# Side-chain changes in an antibody Fv against SarZ

The target was the HTH-type transcriptional regulator SarZ.

Target sequence (residues named without a prefix): MEDLYLENQLCFPLYAASKEITKYYTPLLKPLGLTYTQYLVMLVLWEKHQVTMKDLGKILCLDSGTLTPVIKKLAEKEYLTRARDTLDERIVRISLTDNGKFLAKKAETIPSEIFAHLPLEPDELVLLQKLTTKMVNNFRHTT

Starting Fv (heavy chain H: and light chain L:, each numbered sequentially): VH: QVQLVQSGAEVKKPGASVKVSCKAFGYTDDFVFIHWVRQAPGQGLEWVGWIYFLQGITNYAQKFQGRVTMTRDTSISTAYMELSRLRSDDTAVYYCARNELGEEQTYIWGQGTMVTVSS VL: DIQMTQSPSSVSASVGDRVTIACRASESINSRLNWYQQRPGKAPQLLIYAASTLQSGVPSRFSGSGSGTDFTLTINSLQPEDFATYYCQQAYGRTYTFGGGTKLEIK

Predicted structure:
């Protein structure tokens, strides 16, 4: 049954590549005191400055069970604050702090270092980014 | 159908800096490289560097490392190349080129910008 | 940076002739080589990418071959508009180096 061979599946190379790419971040994030998921949260906040917990989950494709401990750790580090909305206490707002803003300067070389170290030609990396971005955006619109 | 229009000719003294712009018109996406290539009078083509337009990631030829800065503004579809500490052998036509990727590769060139460095 | 050596530096030829231009890379670039034509006072124009793939609109008298370190551009049955300067360019890795150029002149 060659149709069921692992090497013939689309899913496995996507899964494996994602795991290997994440490993490249670990040595770059260690001096900042961040895990990979914490870094993703900070990327959203560096762009948007404030988001709801619900929207953050949608953006990152993560549920609240995964996000809550990540946000707690980042708040303990004083990179963000979390607070309930004054008009609707079911809404939790996540806001970037000045310490969190300052952290962005220390992270600004990470994208170029990752781009330089991944084992594809630059044009292949850009095409991969274009296709995977399209896929993620389509998934977001199905909820 | 993309067209690249560069800023006008510049005359500079040694030690100054120059900033050349390259604006894209027509259908564009940001998943592209903008290359900068120069040609001194009577000489061959020399690659200066590229910028990945979406993220602003750059890579420069070793010869220009430390003197060139490439930036972009995605909101106006414009890339920039700044060359500092100019000297007479920097006199050249500076081209931008858009390397579009995907179903087929295409290269679209700007008209060139003459930069003259004279004492 | 990968060095590209292009030969000859100039060629004199007549309309109808066959011309071959060589390009050598200092290390393997697989098939990631482009060929450009440049007329005086004009921006370069892409002829061939990926060593052998003709750009849309390029006449079939142009062909490219090679892989690894050694590449050739062949122009069959030269036409008057083919008298220009030709450049190879490696498109491998993180930098994009040009060859020194070959000026094709009318005899």
């Amino acid at each position: 049954m060659e149709d069921l061979y692992l090497e013939n599946q689309l899913c496995f190379p996507l899964y494996a590549a994602s795991k290997e790419i994440t490993k490249y971040y670990t040595p770059l994030l260690k001096p900042l005191g961040l895990t990979y998921t914490q870094y993703l949260v900070m990327l959203v906040l560096w762009e948007k400055h404030q988001v709801t917990m619900k929207d953050l989950g949608k953006i990152l494709c993560l549920d609240s069970g995964t996000l809550t401990p990540v946000i707690k750790k980042l708040a303990e580090k004083e990179y963000l604050t979390r607070a309930r909305d004054t008009l609707d206490e079911r809404i939790v707002r996540i806001s970037l702090t000045d310490n969190g803003k300052f952290l962005a300067k220390k992270a600004e070389t990470i994208p170029s270092e990752i781009f330089a170290h991944l084992p594809l030609e630059p044009d292949e990396l850009v095409l991969l980014q274009k296709l995977t971005t399209k896929m993620v955006n389509n998934f977001r619109h199905t909820t | 159908q993309v067209q690249l229009v560069q800023s006008g000719a510049e005359v500079k003294k040694p030690g100054a800096s120059v900033k050349v712009s390259c604006k894209a018109f027509g259908y564009t996406d940001d998943f592209v490289f903008i290359h900068w290539v120069r040609q001194a009078p009577g000489q061959g083509l020399e690659w200066v560097g590229w910028i990945y337009f979406l993220q602003g990631i750059t890579n420069y030829a070793q010869k220009f490392q430390g003197r060139v800065t490439m930036t972009r503004d995605t909101s106006i579809s414009t890339a920039y190349m700044e060359l500092s500490r100019l000297r007479s052998d920097d006199t050249a036509v500076y081209y931008c080129a858009r390397n579009e990727l995907g179903e087929e590769q295409t290269y679209i060139w700007g008209q060139g910008t003459m930069v003259t460095v004279s004492s | 940076d990968i060095q590209m050596t292009q030969s000859p530096s100039s060629v004199s030829a007549s309309v109808g002739d066959r011309v071959t231009i060589a390009c050598r890379a200092s290390e393997s670039i697989n098939s990631r080589l482009n060929w450009y034509q440049q007329r005086p006072g004009k921006a370069p124009q892409l002829l061939i990418y990926a060593a052998s793939t003709l750009q849309s609109g390029v006449p079939s008298r142009f062909s490219g071959s090679g892989s690894g370190t050694d590449f050739t551009l062949t122009i069959n049955s030269l036409q008057p508009e083919d008298f220009a300067t030709y450049y190879c360019q490696q498109a491998y890795g993180r930098t994009y180096t040009f060859g020194g150029g070959t000026k094709l002149e009318i005899k």

Nothing here was measured at the bench; the structures and the effects on binding are all computed predictions.

## H:E104V

H:Glu104, in CDR-H3, had no stable contact with SarZ. With valine in its place, predicted binding rose sharply over the starting design, and this variant became the parent.

The valine made no stable contact either, so direct interactions did not explain the gain. The target carries Glu121, Asp123 and Glu124 at this site, and removing a negative charge from the antibody may have eased longer-range repulsion.

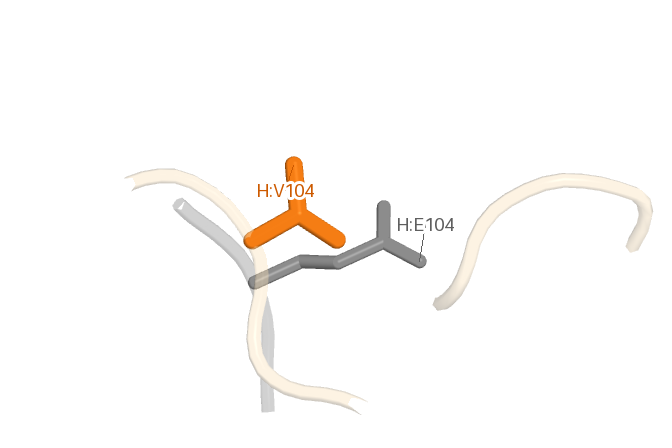
H:E104V, with the old side chain in gray and the new in orange; target residues, blue in these close-ups, are too distant to appear here. In every panel, a dashed line is a polar contact in that particular model; the description keeps to bonds found in a majority of the models.

## H:N99L

H:Asn99, also in CDR-H3 and without a steady partner on the target, was changed to leucine. Against the parent, the variant was predicted to bind less well, and asparagine stayed.

Leucine did not engage SarZ, but contacts shifted elsewhere. H:Glu100 came against Pro122 and Asp123, while H:Phe31 lost Thr133, H:Phe33 lost Asp123 and H:Trp50 lost Pro122. The cost probably came from this rearrangement, which also brought two acidic residues together.

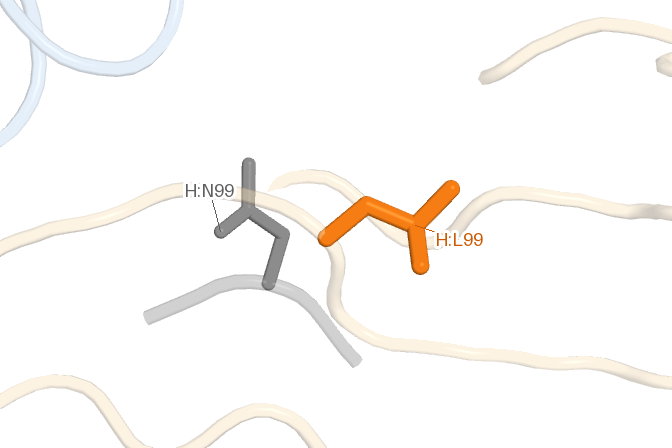
H:N99L, with the parent laid onto the variant's pose and no target residue near enough to draw.

## H:F33L

H:Phe33 in CDR-H1 lay against Phe115, Pro122, Asp123 and Val126. My read of the prediction for leucine here was a gain in affinity, and the change was carried forward.

H:Leu33 kept Pro122, Asp123 and Val126 and gave up Phe115. A smaller aliphatic side chain may have fitted the surface around Pro122 and Val126 more comfortably than a rigid ring, even though it touched less of the target.

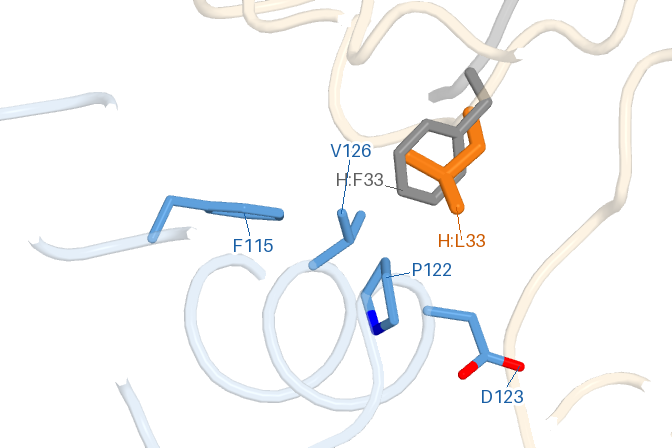
H:F33L with target residues Phe115, Pro122, Asp123 and Val126.

## H:F31N

The ring of H:Phe31, in CDR-H1, rested along Gln129, Lys130 and Thr133 on a target helix. With asparagine there, modelled binding dropped steeply, and the parent was retained.

H:Asn31 hydrogen-bonded to the Val126 backbone, but the ring's packing was gone. H:Tyr52 lost its hydrogen bond to Gln129 and H:Leu101 left Asp123, while the L:Gly93 backbone gained a hydrogen bond to Glu121 and L:Arg94 bonded to the Leu120 backbone. The new polar contacts apparently could not replace a broad ring covering the aliphatic parts of the helix side chains.

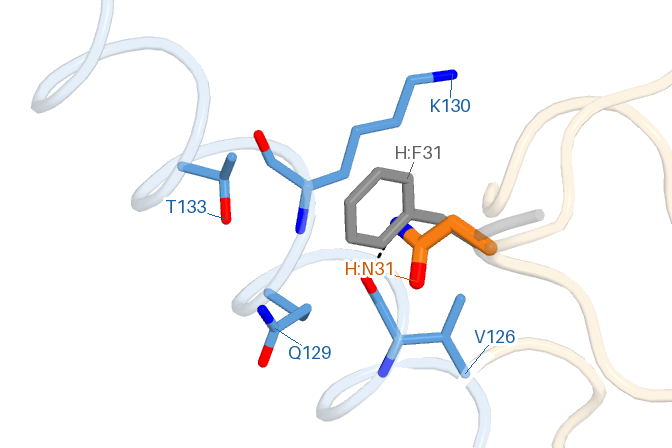
H:F31N with target residues Val126, Gln129, Lys130 and Thr133.

## H:V32T

H:Val32 in CDR-H1 only grazed Val126. The threonine variant was computed to be about equivalent to the parent and was not kept.

Threonine grazed Val126 in the same way, although H:Leu101 lost its contact with Asp123. Valine and threonine have nearly the same shape, and so marginal a contact probably did little to distinguish a hydroxyl from a methyl.

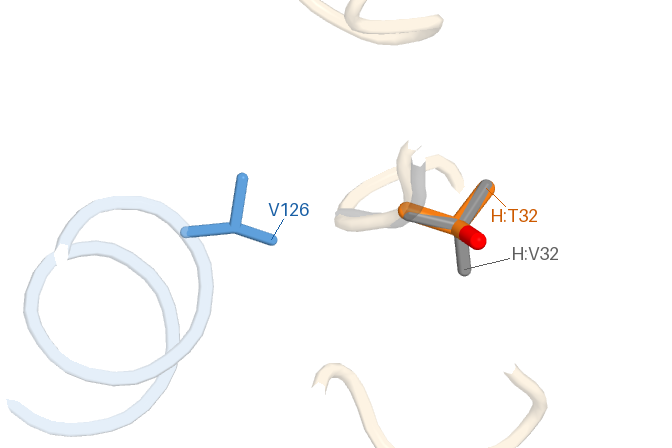
H:V32T with target residue Val126.

## L:T53S

L:Thr53, in CDR-L2, made no lasting contact with SarZ. I read the prediction for serine as no real difference in affinity, and threonine remained.

Serine also stayed clear of the target. Removing a methyl group outside the interface presumably left the binding surface as it was.

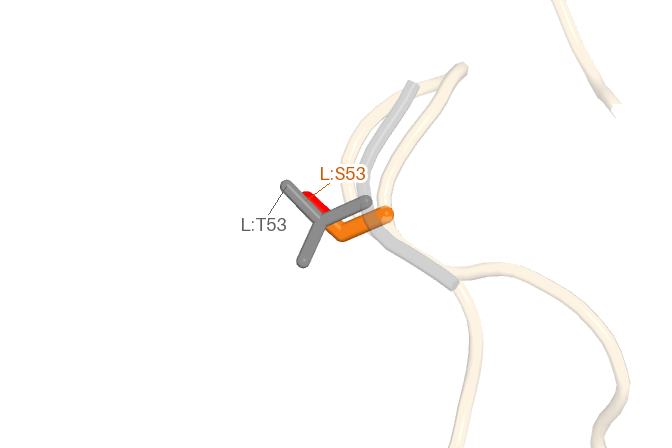
L:T53S, with no target residue close enough to show.

## H:L101I

In the parent, H:Leu101 of CDR-H3 leaned against Asp123. Given isoleucine instead, predicted binding stayed about level, so leucine was retained.

H:Ile101 held on to Asp123 and also reached Leu127. An added hydrophobic contact can look attractive in a model, but this one may have buried too little surface to matter.

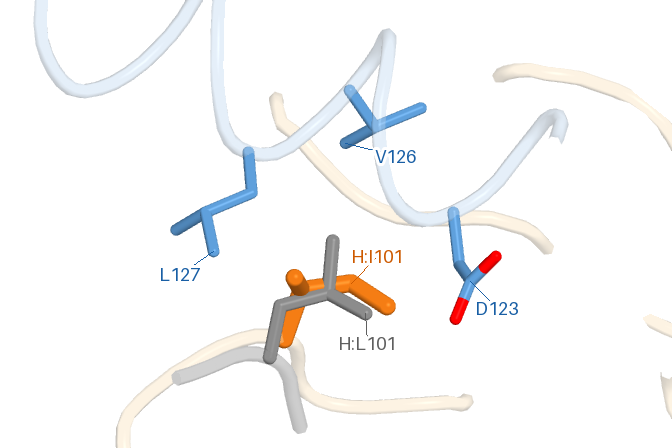
H:L101I with target residues Asp123, Val126 and Leu127.

## H:L33K

H:Leu33, seated against Pro122, Asp123 and Val126, was changed to lysine. Compared with the parent, predicted binding was far worse, and the change was discarded.

The variant could not be placed reliably on the target, so there were no new contacts to interpret. Lysine might seem a natural partner for Asp123, but Pro122 and Val126 are nonpolar, and I suspect that burying a charge against them was costly.

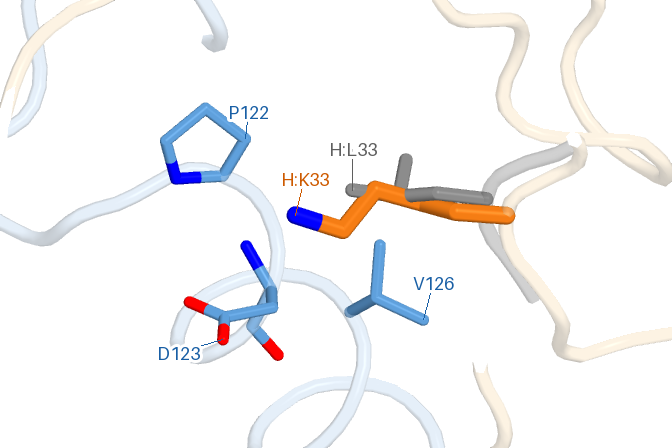
H:L33K laid onto the parent's pose, with target residues Pro122, Asp123 and Val126.

## H:Q55M

H:Gln55 in CDR-H2 just brushed Pro111, Phe115 and Gln129. For methionine, the prediction pointed to a gain in affinity, and this variant became the parent.

H:Met55 settled against Pro111 and Phe115, and the L:Gly93 backbone gained a hydrogen bond to Glu121. Methionine has roughly the reach of glutamine without its polar amide, which likely suited the nonpolar proline and phenylalanine rings.

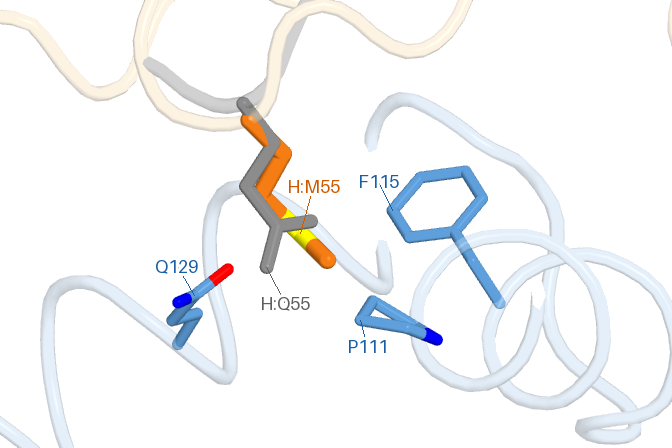
H:Q55M with target residues Pro111, Phe115 and Gln129.

## H:N99L on the parent with H:Leu33 and H:Met55

H:Asn99, still without a stable target contact, was again changed to leucine. Modelled binding held roughly level, and asparagine was kept.

Leucine again stayed off the target, and H:Leu101 lost Asp123, but the earlier rearrangement did not recur. The effect seemed to depend on the background. Because the parent had since acquired H:F33L + H:Q55M, the difference could not be assigned to either alone.

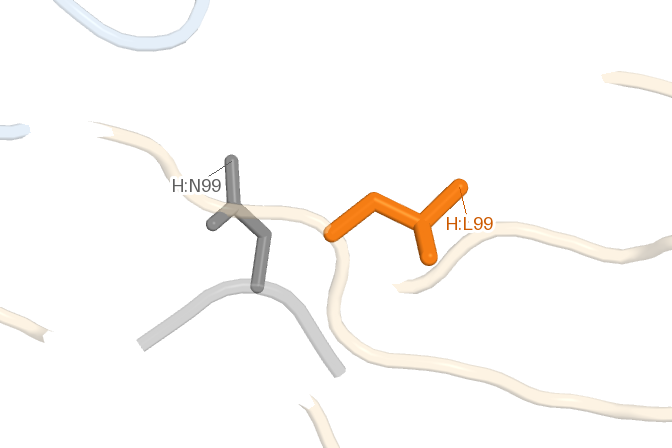
H:N99L, with the later parent laid onto the variant's pose and no target residue within drawing range.

## L:A91G

L:Ala91 in CDR-L3 had no steady contact with the target. Set against the parent, the glycine variant was predicted to bind about equally well and was not adopted.

Glycine made no contact either. Although nearby L:Gly93 and L:Arg94 engaged SarZ, the loop apparently did not need this methyl group to present them.

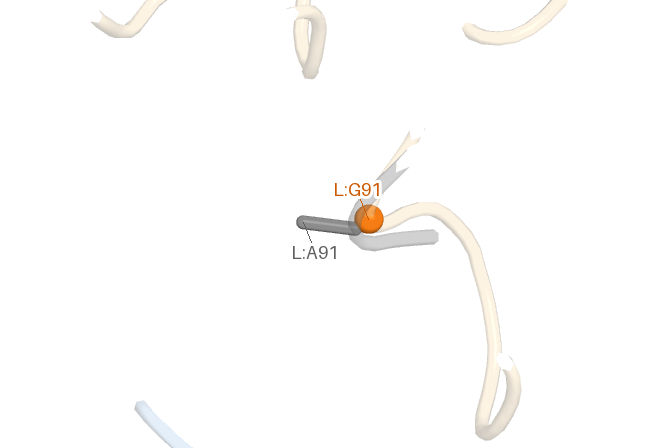
L:A91G, with no target residue near enough to appear.

## H:I57Q

H:Ile57 in CDR-H2 sat against Ser112 and Phe115. My read on glutamine here was a predicted loss of affinity, and isoleucine stayed.

H:Gln57 touched the same residues, so the contacts alone did not explain the loss. A flexible amide was probably a poorer partner for the Phe115 ring than a branched hydrocarbon, much as at H:55.

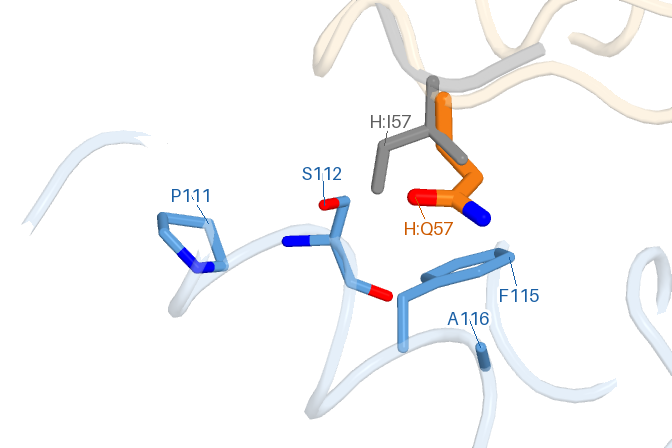
H:I57Q with target residues Pro111, Ser112, Phe115 and Ala116.

## H:V104N

H:Val104, which had no lasting contact with SarZ, was changed to asparagine. Computed binding stayed about where it was, and the parent kept valine.

Asparagine likewise found no partner. Since a polar, neutral residue served about as well as a hydrophobic one, the earlier gain probably came from removing glutamate rather than from anything particular to valine.

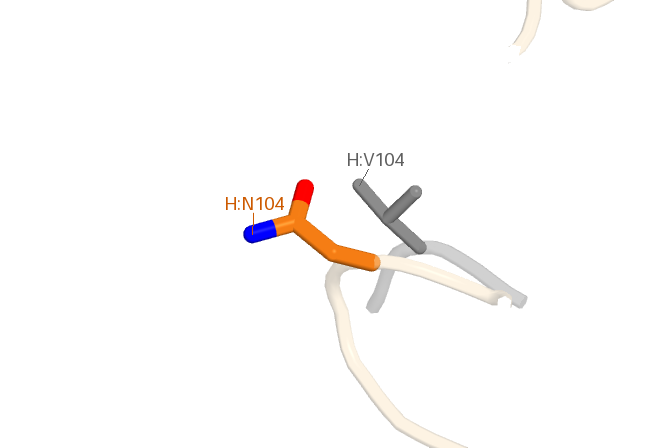
H:V104N, with no target residue close enough to draw.

## H:L33Y

Tyrosine replaced H:Leu33, which lay against Pro122, Asp123 and Val126. Relative to the parent, the variant was predicted to bind far more weakly, and leucine remained.

No trustworthy binding pose emerged, so any explanation is tentative. Phenylalanine had been accommodated here, though less well than leucine, which suggests that the hydroxyl added length and polarity where there was little tolerance for either.

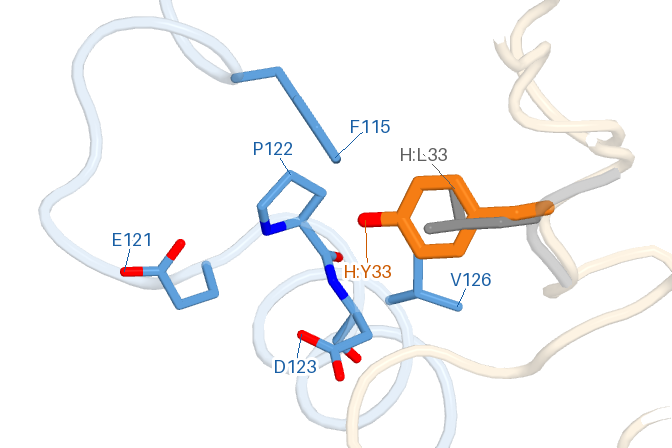
H:L33Y laid onto the parent's pose, with target residues Phe115, Glu121, Pro122, Asp123 and Val126.

## H:M55V

H:Met55, in contact with Pro111 and Phe115, was changed to valine. I read the prediction as a loss of affinity, and methionine was kept.

H:Val55 made no stable contact with the target. Being nonpolar was apparently not enough: glutamine had the length and valine the hydrophobicity, but of the three only methionine offered both.

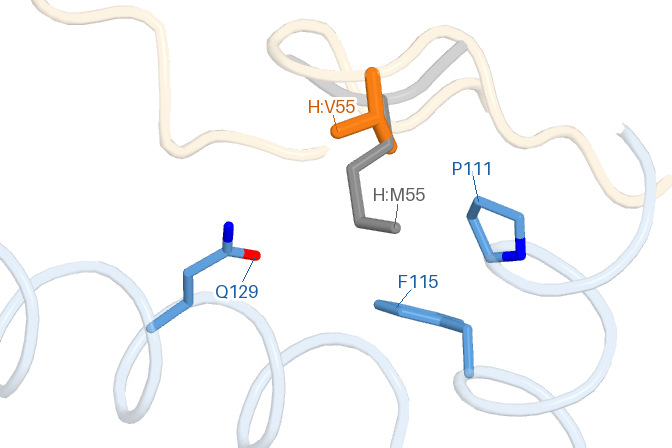
H:M55V with target residues Pro111, Phe115 and Gln129.

## H:F33L + H:Q55M + H:E104V

The best design carried these three changes. It was predicted to bind far better than the starting Fv, and its interface was modelled with confidence.

Final Fv: VH: QVQLVQSGAEVKKPGASVKVSCKAFGYTDDFVLIHWVRQAPGQGLEWVGWIYFLMGITNYAQKFQGRVTMTRDTSISTAYMELSRLRSDDTAVYYCARNELGEVQTYIWGQGTMVTVSS VL: DIQMTQSPSSVSASVGDRVTIACRASESINSRLNWYQQRPGKAPQLLIYAASTLQSGVPSRFSGSGSGTDFTLTINSLQPEDFATYYCQQAYGRTYTFGGGTKLEIK

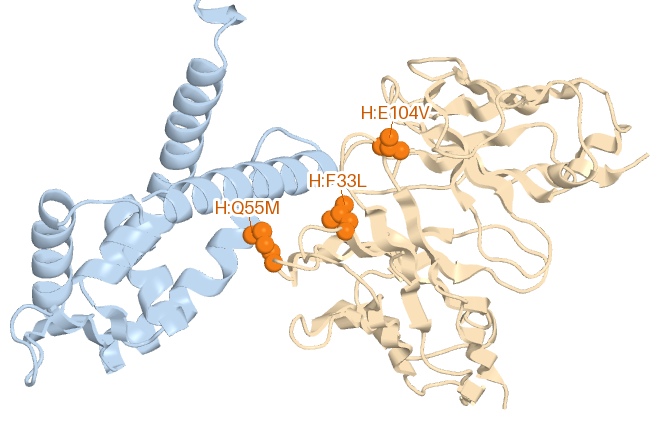
The whole final complex, with SarZ in pale blue, the Fv in pale orange and the side chains that differ from the start as orange spheres.

## What SarZ wants from a binder

The predictions favored well-fitted nonpolar side chains in CDR-H1 and CDR-H2. That meant an aromatic ring at H:31 across Gln129, Lys130 and Thr133, and a medium aliphatic residue at H:33 against Pro122 and Val126. Around Phe115, they favored a long hydrophobic residue at H:55 and isoleucine at H:57. Away from direct contact, they preferred a neutral residue at H:104.

Other positions carried the final interface but were never varied, so their preferences remain untested. H:Trp50 lay against Pro122, and H:Tyr52 covered Phe115 and Val126 while hydrogen-bonding to Gln129. Salt bridges joined H:Asp29 to Lys130 and L:Arg32 to Asp123 and Glu124. The L:Gly93 backbone hydrogen-bonded to Glu121, and L:Arg94 to the backbone of Phe115 and Ala116.

The predictions argued against lysine or tyrosine at H:33, asparagine at H:31, glutamine at H:55 or H:57, a side chain as short as valine at H:55, and glutamate at H:104. Leucine at H:99 was neutral at best, and conservative changes at H:32, H:101, L:53 and L:91 brought no predicted benefit.